Student: The target is phosphoribosylglycinamide formyltransferase from Bacteroidota, with this sequence: MINIAIFASGGGSNSEIIIKHLPKLLQEKNTVAKVALILTNNANAGVLKIALANNIPTAILNLKDKTDDEVNETYFTFLKQHNITFIVLAGYLKKIPTAVINAYPQKIINIHPALLPAYGGAGMYGMHVHDAVVAANETQSGITIHFVDEVYDHGKIIFQATCLLEEGETGTSLAKKVLALEHENYSNVISYIISNFL

The binder is a nanobody of 116 residues, which starts as: QVQLVESGGGLVQPGGRLRLSCAASGFTFIGFFTQWYRQSPGTERELVAAITGGGDLTDYGDSVKGRFTISRDNAKTTVYLEMNSLKPEDTATYYCSAFSGSKTYWGRGTQVTVSS

In silico complex, binder last:
Amino acid sequence: MINIAIFASGGGSNSEIIIKHLPKLLQEKNTVAKVALILTNNANAGVLKIALANNIPTAILNLKDKTDDEVNETYFTFLKQHNITFIVLAGYLKKIPTAVINAYPQKIINIHPALLPAYGGAGMYGMHVHDAVVAANETQSGITIHFVDEVYDHGKIIFQATCLLEEGETGTSLAKKVLALEHENYSNVISYIISNFL
Amino acid sequence: QVQLVESGGGLVQPGGRLRLSCAASGFTFIGFFTQWYRQSPGTERELVAAITGGGDLTDYGDSVKGRFTISRDNAKTTVYLEMNSLKPEDTATYYCSAFSGSKTYWGRGTQVTVSS
């Protein structure tokens, strides 16, 4: 049994697709898996409503005014409680503690809405990415799925998919294109990783 | 347009070695998983080896584990299959494939024949 935690900070559209589609994809590959936990740092995150609607347990982290050891304990309490073996980041805005990364080697993946190594790093999330891509007059953008290491967006690349910028592209219109790529690809890629490499 | 071209097949004696190459073009190479499959006449294609876009994870079919090694050179847009300790049952057409997240692309194949 592969118990998957999804870490998210926001609305959770990727989380919803993963919850609904990933177990079916893995069953087709003879792998028994489930989304066992939705974890968030934001008590107001839209993903919590999605978790409730799908009967997925949730964890709301309170990280304010905690030492590194206390932060580590907070993560491990929920991860152990739900027997988590694989971690998927989907719009999670907090840095993953080194202790968690070391406990889940090659078991934590993220999706970034750009073609890394370009447009990665601290502060490069959400609309900031798309606005920067458009401002640079890039001809293409896309998504990158990668392993998580100690530095934001520096983990080894697993998969990329691209889209073209059209004349008159805005940050908003590009964001929609890139989000569609995320929805189309993330569950398939997660399924492939788990079934073929774990 | 995605293109995959296999090479390096041939005739080899049992216990021998071969290195297959798969040259790729027409896509963002690091962004795709790549695999080697093989097929003998009258059989279904079977997975031989798989590798992630960055090269960090590999997997192998049970019959080749320990004898074959998949690798990739993303600068050369090429995937390799090192085949050691070859056996007559390894005789097959070997196909390179690439998975785009939604579609699988195939090369034309290269023949490997293991015979004394």
């Amino acid at each position: 049994m592969i118990n998957i935690a999804i870490f998210a900070s926001g609305g959770g559209s990727n989380s919803e697709i993963i919850i609904k589609h990933l177990p079916k994809l893995l069953q087709e590959k003879n792998t028994v898996a489930k989304v066992a936990l939705i974890l968030t740092n934001n008590a107001n995150a839209g993903v919590l409503k999605i978790a409730l609607a799908n009967n997925i347990p949730t964890a709301i982290l309170n990280l304010k005014d905690k030492t590194d050891d206390e932060v580590n304990e907070t993560y491990f309490t929920f991860l152990k409680q739900h027997n988590i073996t694989f971690i998927v980041l989907a719009g999670y805005l907090k840095k993953i503690p080194t202790a968690v990364i070391n406990a889940y080697p090659q078991k934590i993946i993220n999706i970034h809405p750009a073609l890394l190594p370009a447009y990665g790093g601290a502060g490069m999330y959400g609309m900031h990415v798309h606005d920067a891509v458009v401002a640079a007059n890039e001809t293409q953008s896309g998504i990158t799925i990668h392993f998580v290491d100690e530095v934001y967006d520096h983990g080894k690349i697993i998969f990329q998919a691209t889209c073209l910028l059209e004349e008159g592209e805005t940050g908003t219109s590009l964001a929609k294109k890139v989000l569609a790529l995320e929805h189309e690809n993330y569950s398939n890629v997660i399924s492939y990783i788990i079934s073929n490499f774990l | 347009q995605v293109q995959l071209v296999e090479s390096g097949g041939g005739l080899v004696q049992p216990g021998g070695r071969l290195r297959l190459s798969c040259a790729a073009s027409g896509f963002t190479f690091i962004g795709f998983f790549t695999q080697w499959y093989r097929q003998s006449p009258g059989t279904e294609r079977e997975l031989v080896a798989a590798i992630t876009g960055g090269g960090d994870l590999t997997d192998y079919g049970d019959s080749v584990k320990g004898r074959f090694t998949i690798s990739r050179d993303n600068a050369k847009t090429t995937v390799y299959l090192e085949m050691n300790s070859l056996k007559p049952e390894d005789t097959a057409t070997y196909y390179c494939s690439a998975f785009s997240g939604s579609k699988t692309y195939w090369g034309r194949g290269t023949q490997v024949t293991v015979s004394s």

How does it sit on the target?

Tutor: The complexes are computer models, so every contact and outcome is a prediction, not a measurement. Numbering runs sequentially along each chain, without an antibody scheme.

The nanobody covers a target strand and a neighboring helix. Its Gly31 in CDR1, and Gly53 and Gly54 in CDR2, form backbone-to-backbone hydrogen bonds with target Gln160, Ile158 and Ile157, respectively. Binder Phe33 lies in a hydrophobic patch made of target Ile158, Phe159, Val189, Tyr192, Ile193 and Phe197, while binder Gln35 hydrogen-bonds to that tyrosine. From CDR3, Phe99 rests against the same tyrosine, and the backbone of Gly101 bonds to target Asn188. Each step makes one or more swaps in the best binder so far, which we call the reference.

Student: What happens with p.Thr52Ile + p.Asp59His, both in CDR2?

Tutor: The pair is predicted to bind more tightly and becomes the reference. Thr52 lies against target Ile158 and Phe197, and Ile52 keeps the Phe197 contact. Asp59 touches target Asn196 and Phe197, whereas His59 stays on the ring and hydrogen-bonds to the Asn196 backbone. That bond may help, as may less polar surroundings for the ring, but neither swap can be credited alone.

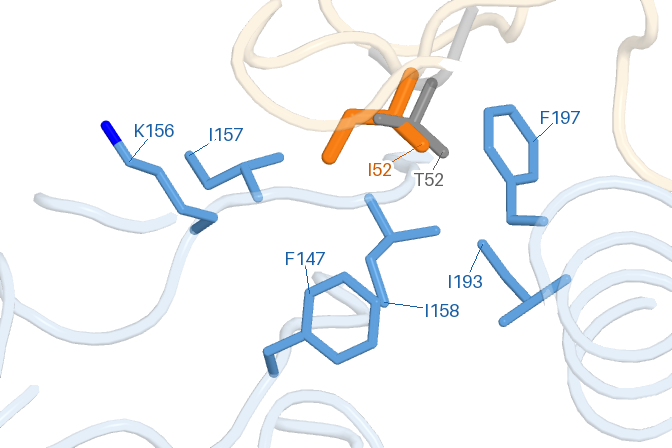
The p.Thr52Ile swap, with the old side chain in gray, the new in orange, and target residues including Ile158 and Phe197 in blue. Here and below, any dashes link polar atoms that lie close in one sampled model; the text counts only contacts that most of the models share.

Student: What about p.Phe33Trp in CDR1?

Tutor: It is predicted to be very harmful, and the reference stands. Phe33 sits among target Ile158, Val189, Tyr192 and Ile193, but with tryptophan the model cannot place the nanobody reliably. The larger ring may not fit between strand and helix, though there are no trustworthy new contacts to confirm this.

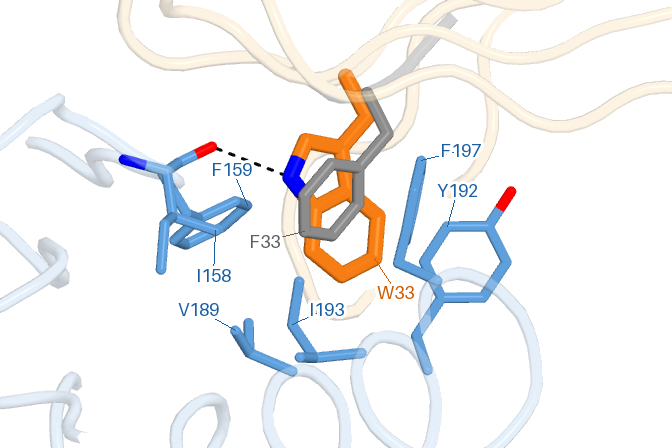
Binder position 33 with p.Phe33Trp, shown with target Ile158, Phe159, Val189 and Tyr192.

Student: How does p.Phe99Val in CDR3 fare?

Tutor: Predicted binding is about the same, so Phe99 stays. Its ring meets target Asn188 and Tyr192, while the shorter valine finds no consistent partner. The bond from binder Gly101 to target Asn188 also goes, and binder Ile30 gains contact with target Ile157. The gain may offset the losses, or these CDR3 contacts may matter little in this reference.

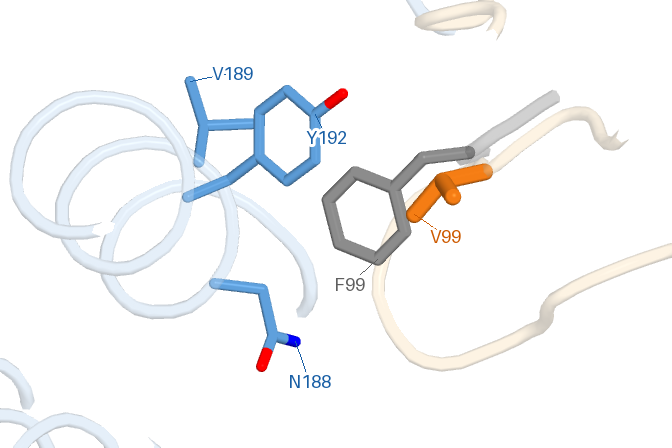
The p.Phe99Val swap beside target Asn188, Val189 and Tyr192.

Student: And p.Ile30Asn in CDR1?

Tutor: This swap is predicted to be harmless but no improvement, and it is not kept. Ile30 only grazes target Ile158 and Gln160, and asparagine likewise just brushes Gln160. So marginal a position plausibly accepts either polarity. Elsewhere, binder Ser102 gains a hydrogen bond to target Glu184, without evident benefit.

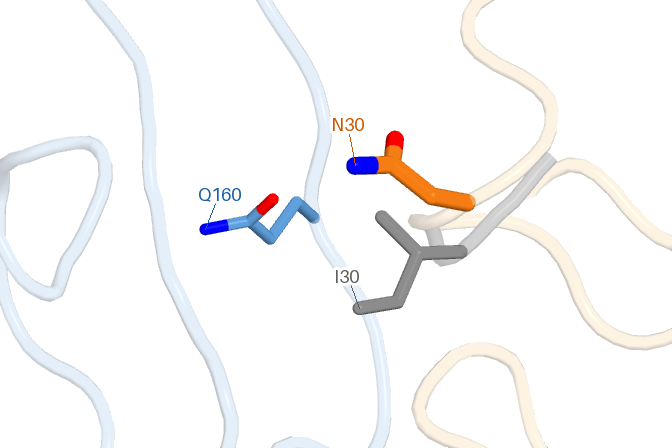
The p.Ile30Asn swap near target Gln160.

Student: What does p.Ser102Leu do in CDR3?

Tutor: It leaves predicted binding essentially unchanged, and the reference holds. Serine skims target Asn185 and Asn188, and leucine skims those and Glu184. This polar stretch of helix probably offers a hydrophobic side chain little to bury itself against.

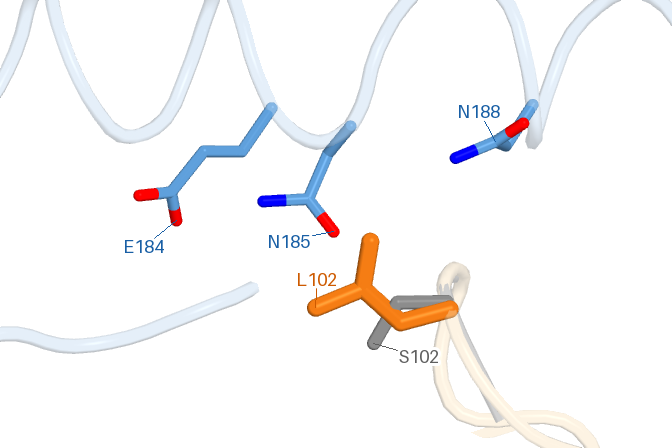
The p.Ser102Leu swap alongside target Glu184, Asn185 and Asn188.

Student: Back in CDR2, what comes of p.Ile52Val?

Tutor: The complex is predicted to be about as stable as before, so Ile52 remains. Valine preserves the contact with target Phe197 and also meets Ile158. Both side chains are hydrophobic and branch at the beta carbon, and isoleucine's extra carbon seems dispensable.

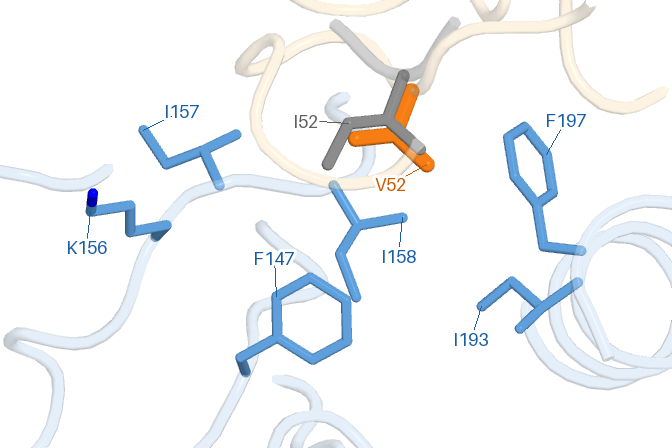
The p.Ile52Val swap with target Phe147, Ile158, Ile193 and Phe197.

Student: And p.Ile52Leu?

Tutor: That design is predicted to bind more weakly and is dropped. Where isoleucine leans on target Phe197, leucine also reaches Phe147, Ile158 and Ile193, so lost contact does not explain the result. Leucine branches farther from the backbone than isoleucine or valine, and that shape may fit less comfortably. Touching more residues need not mean fitting better.

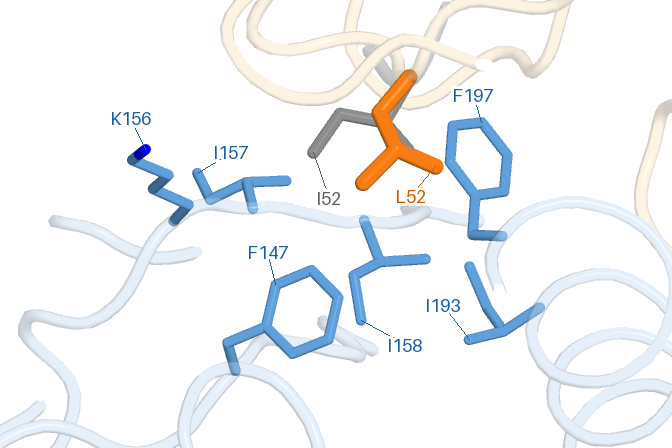
The p.Ile52Leu swap among target Phe147, Ile158, Ile193 and Phe197.

Student: What is the effect of p.Gly31Leu in CDR1?

Tutor: It is predicted to destabilize the complex, so it is set aside. In the reference, Gly31 lies only loosely against target Ile158, Phe159 and Gln160. Leucine makes no firmer contact with Phe159 or Gln160, and the backbone bond between binder Gly54 and target Ile157 disappears. Its bulk may disturb the pairing along the strand while giving nothing back.

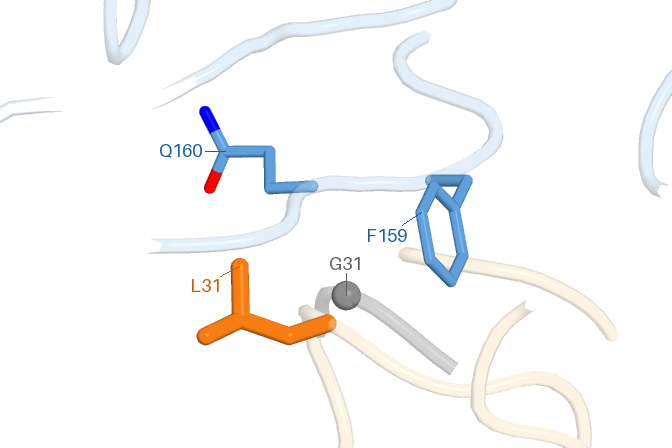
The p.Gly31Leu swap next to target Phe159 and Gln160.

Student: What about p.Gly31Met?

Tutor: Methionine is predicted to stabilize the complex, and it enters the reference. In place of glycine's glancing contacts, Met31 settles against target Ile157 and Gln160 and pairs its backbone with that of Gln160. The position evidently has room for a side chain. Flexible, unbranched methionine can probably lie along the strand in a way that forked leucine cannot.

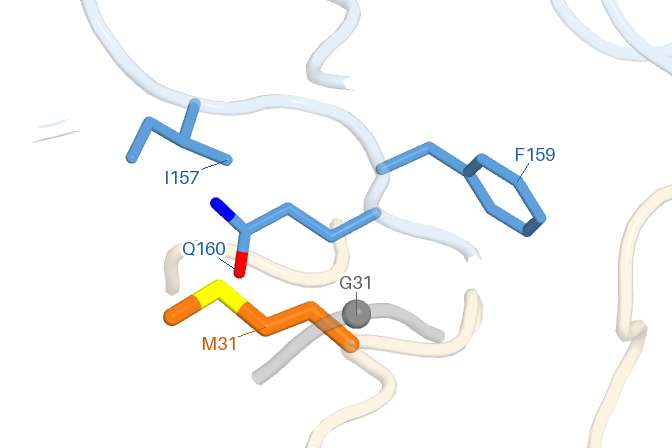
The p.Gly31Met swap with target Ile157, Phe159 and Gln160.

Student: How does p.Phe29Arg + p.Ser102Asn turn out?

Tutor: Much weaker binding is predicted, and neither swap is kept. In the reference, CDR1's Phe29 hardly reaches target Gln160, and Ser102 skims target Glu184, Asn185 and Asn188. The variant has no dependable modeled placement, so contacts cannot explain the loss. Phe29 might support the shape of its own loop, which a charged arginine could upset, but this step does not separate the swaps.

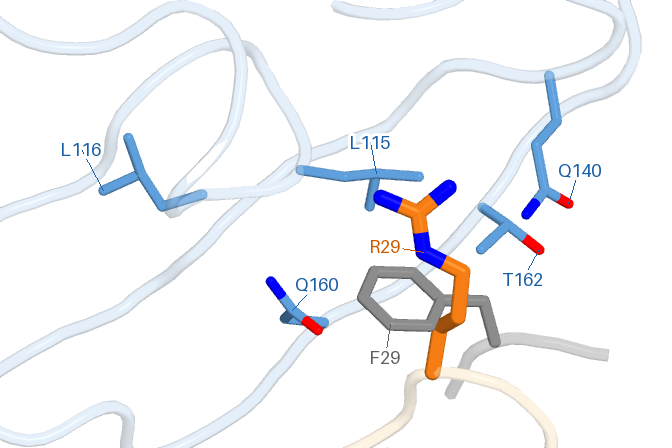
The p.Phe29Arg swap with target Leu115, Leu116, Gln140, Gln160 and Thr162.

Student: And p.Phe33Pro + p.Ser102Thr?

Tutor: This design is predicted to bind much more tightly, and both swaps pass into the reference. Phe33 contacts target Ile158, Phe159, Val189, Tyr192 and Ile193, of which proline retains only Phe159 and Tyr192. Thr102 is as peripheral as serine. New contacts appear elsewhere, as binder Phe32 meets target Phe159, binder Leu57 meets target Gln106, and binder Phe99 meets target Val189. Proline is compact and restricts the backbone, so it may steady CDR1 and let other residues approach, though this step alone cannot divide the credit.

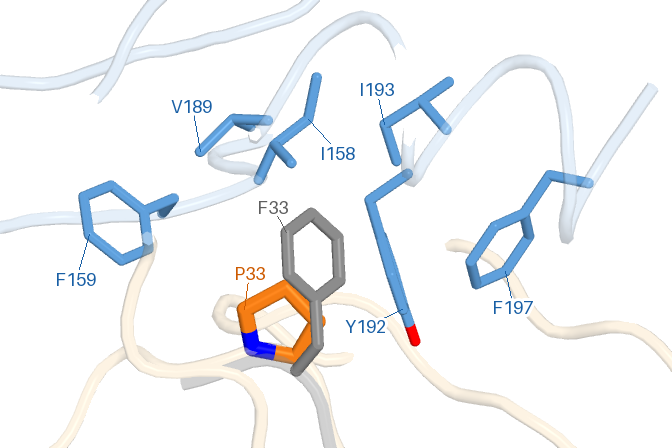
The p.Phe33Pro swap amid target Ile158, Phe159, Val189 and Tyr192.

Student: What follows from p.Gly101Trp in CDR3?

Tutor: It is predicted to destabilize the complex greatly, and glycine stays. The backbone bond to target Asn188 survives, but binder Phe99 loses target Val189. Meanwhile binder Phe29 picks up target Phe159 and Ala161, and binder Ile30 picks up target Gln160. Changes in another loop suggest that the bulky ring shifts how the nanobody sits.

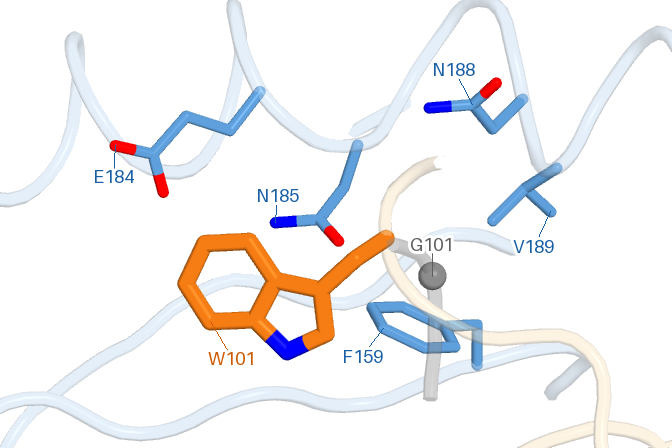
The p.Gly101Trp swap with target Phe159, Glu184, Asn185, Asn188 and Val189.

Student: How about p.Phe99Ile?

Tutor: The prediction is much weaker binding, so the reference is unchanged. Phe99 spans target Asn188, Val189 and Tyr192, while isoleucine reaches only the tyrosine, and binder Gln35 loses its hydrogen bond to that residue. New bonds from the backbones of binder Ile51, Asp56 and Gly101 to target Tyr192, Lys156 and Asn185 apparently do not compensate. Since valine is tolerated in an earlier reference, the ring may have become more important once Pro33 and Thr102 are present and it reaches Val189.

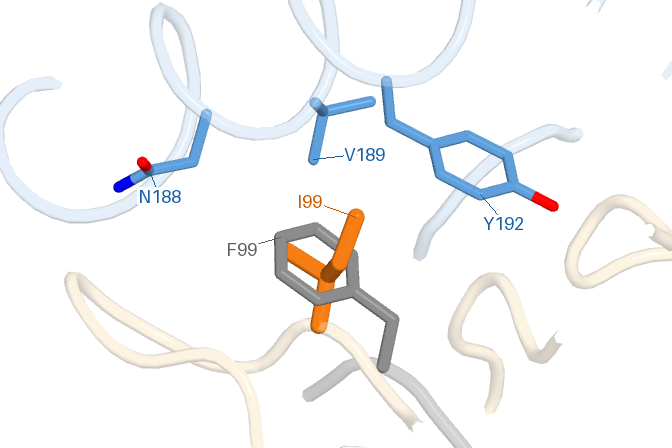
The p.Phe99Ile swap beside target Asn188, Val189 and Tyr192.

Student: What does p.Gly53Ala do in CDR2?

Tutor: It is predicted to be helpful and is carried forward. Alanine keeps glycine's backbone bond with target Ile158, and the differences lie elsewhere. Binder Met31 gains target Thr162, and the framework engages target Asn196 through a hydrogen bond from Tyr37 and contact from Leu47, although binder Leu57 leaves target Phe197. Alanine allows fewer backbone conformations than glycine, so it may hold the loop in a shape suited to the strand.

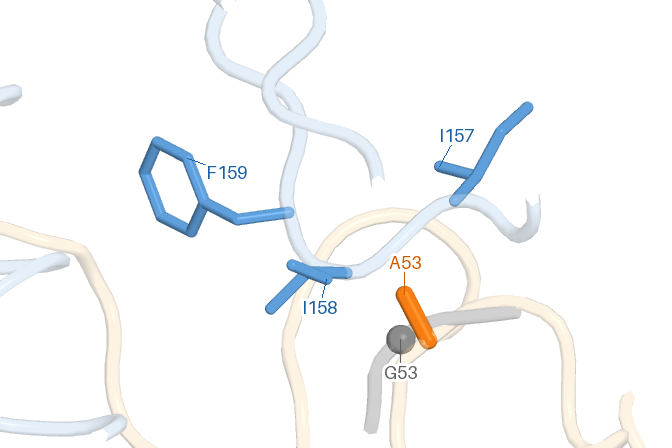
The p.Gly53Ala swap along target Ile157, Ile158 and Phe159.

Student: And p.Phe99Met + p.Gly101Ala, both in CDR3?

Tutor: Together they are predicted to be very harmful, and both are discarded. Methionine covers target Asn188, Val189 and Tyr192, as phenylalanine does, and adds Phe159. Ala101 keeps the backbone bond to target Asn188. Binder Thr102 loses target Glu184, but binder Asp56 gains a backbone bond to target Lys156 and binder Leu57 regains target Phe197. These contacts hardly explain so large a loss. The loop may now need a flat ring at 99, glycine's small size and freedom at 101, or both.

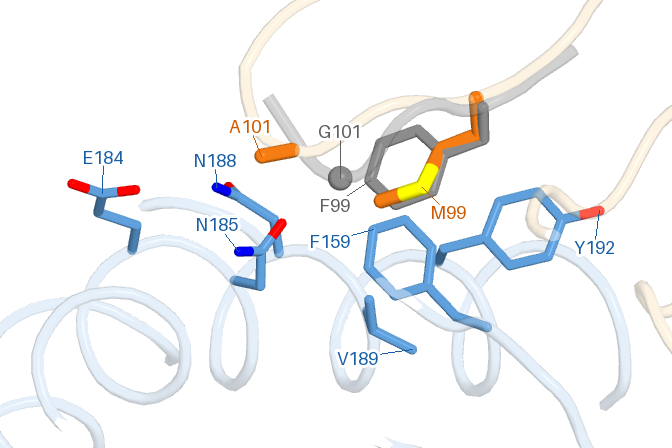
The p.Phe99Met + p.Gly101Ala swaps with target Phe159, Glu184, Asn188, Val189 and Tyr192.

Student: What happens with p.Pro33Phe?

Tutor: Restoring phenylalanine is predicted to weaken binding greatly, so proline stays. The ring adds target Ile158, Val189 and Ile193 to proline's partners, Phe159 and Tyr192. Binder Leu57 also recovers target Phe197, and binder His59 its bond to target Asn196. However, binder Met31 loses its backbone bond with target Gln160, binder Phe32 leaves target Phe159, and binder Tyr37 no longer bonds to target Asn196. Because Thr102 is unchanged, this step isolates the value of proline. The likely reason is that a large ring fills its own patch at the expense of the surrounding fit, which also agrees with the tryptophan result.

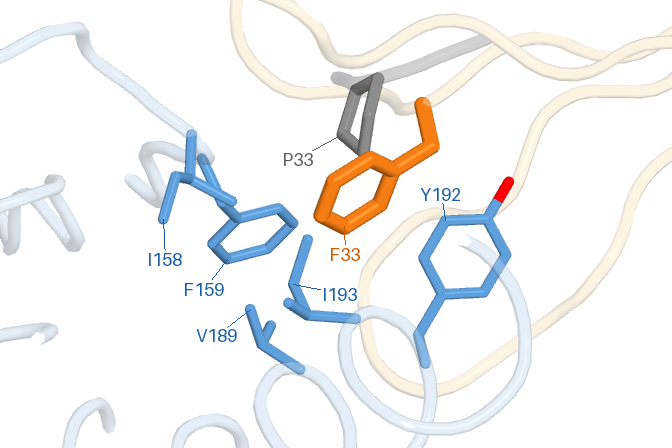
The p.Pro33Phe swap among target Ile158, Phe159, Val189, Tyr192 and Ile193.

Student: Which design is best overall?

Tutor: The one carrying p.Gly31Met + p.Phe33Pro + p.Thr52Ile + p.Gly53Ala + p.Asp59His + p.Ser102Thr. It is predicted to bind much more tightly than the start, and its interface is modeled with confidence. Its sequence is: QVQLVESGGGLVQPGGRLRLSCAASGFTFIMFPTQWYRQSPGTERELVAAIIAGGDLTHYGDSVKGRFTISRDNAKTTVYLEMNSLKPEDTATYYCSAFSGTKTYWGRGTQVTVSS

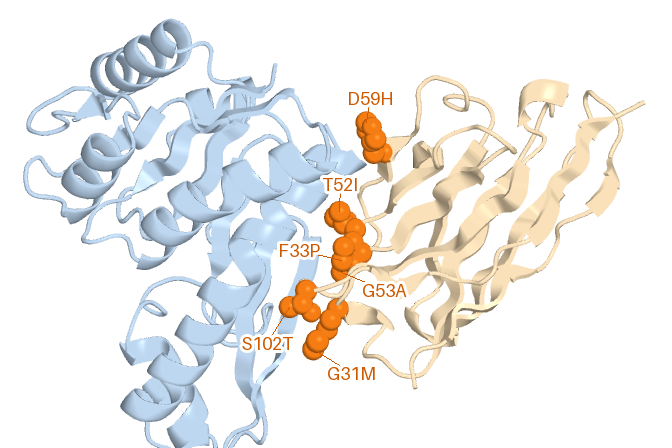
The whole final complex, with the target in pale blue, the binder in pale orange, and side chains that differ from the start as orange spheres.

Student: So what does this target want from a binder?

Tutor: The predictions favor backbone pairing with target Ile157, Ile158 and Gln160, supplied by binder Gly54, Ala53 and Met31. They prefer flexible methionine at 31, alanine over glycine at 53, and especially compact proline at 33, against target Phe159 and Tyr192. Near target Phe197 they favor a beta-branched hydrophobic residue at 52, either isoleucine or valine, accompanied by His59, whose separate contribution is unknown.

Along the helix, the favored design holds target Tyr192 with binder Gln35 and an aromatic Phe99, target Asn188 with the backbone of binder Gly101, and target Asn196 with framework Tyr37 and Leu47. Binder positions 30 and 102 appear more forgiving.

The predictions argue against large rings at 33, leucine at 31 or 52, tryptophan at 101, and giving up Phe99 in the later designs, and they suggest caution with arginine at 29. Throughout, they favor side chains that let the strand and helix contacts form together, even when a bigger residue would touch more of the target.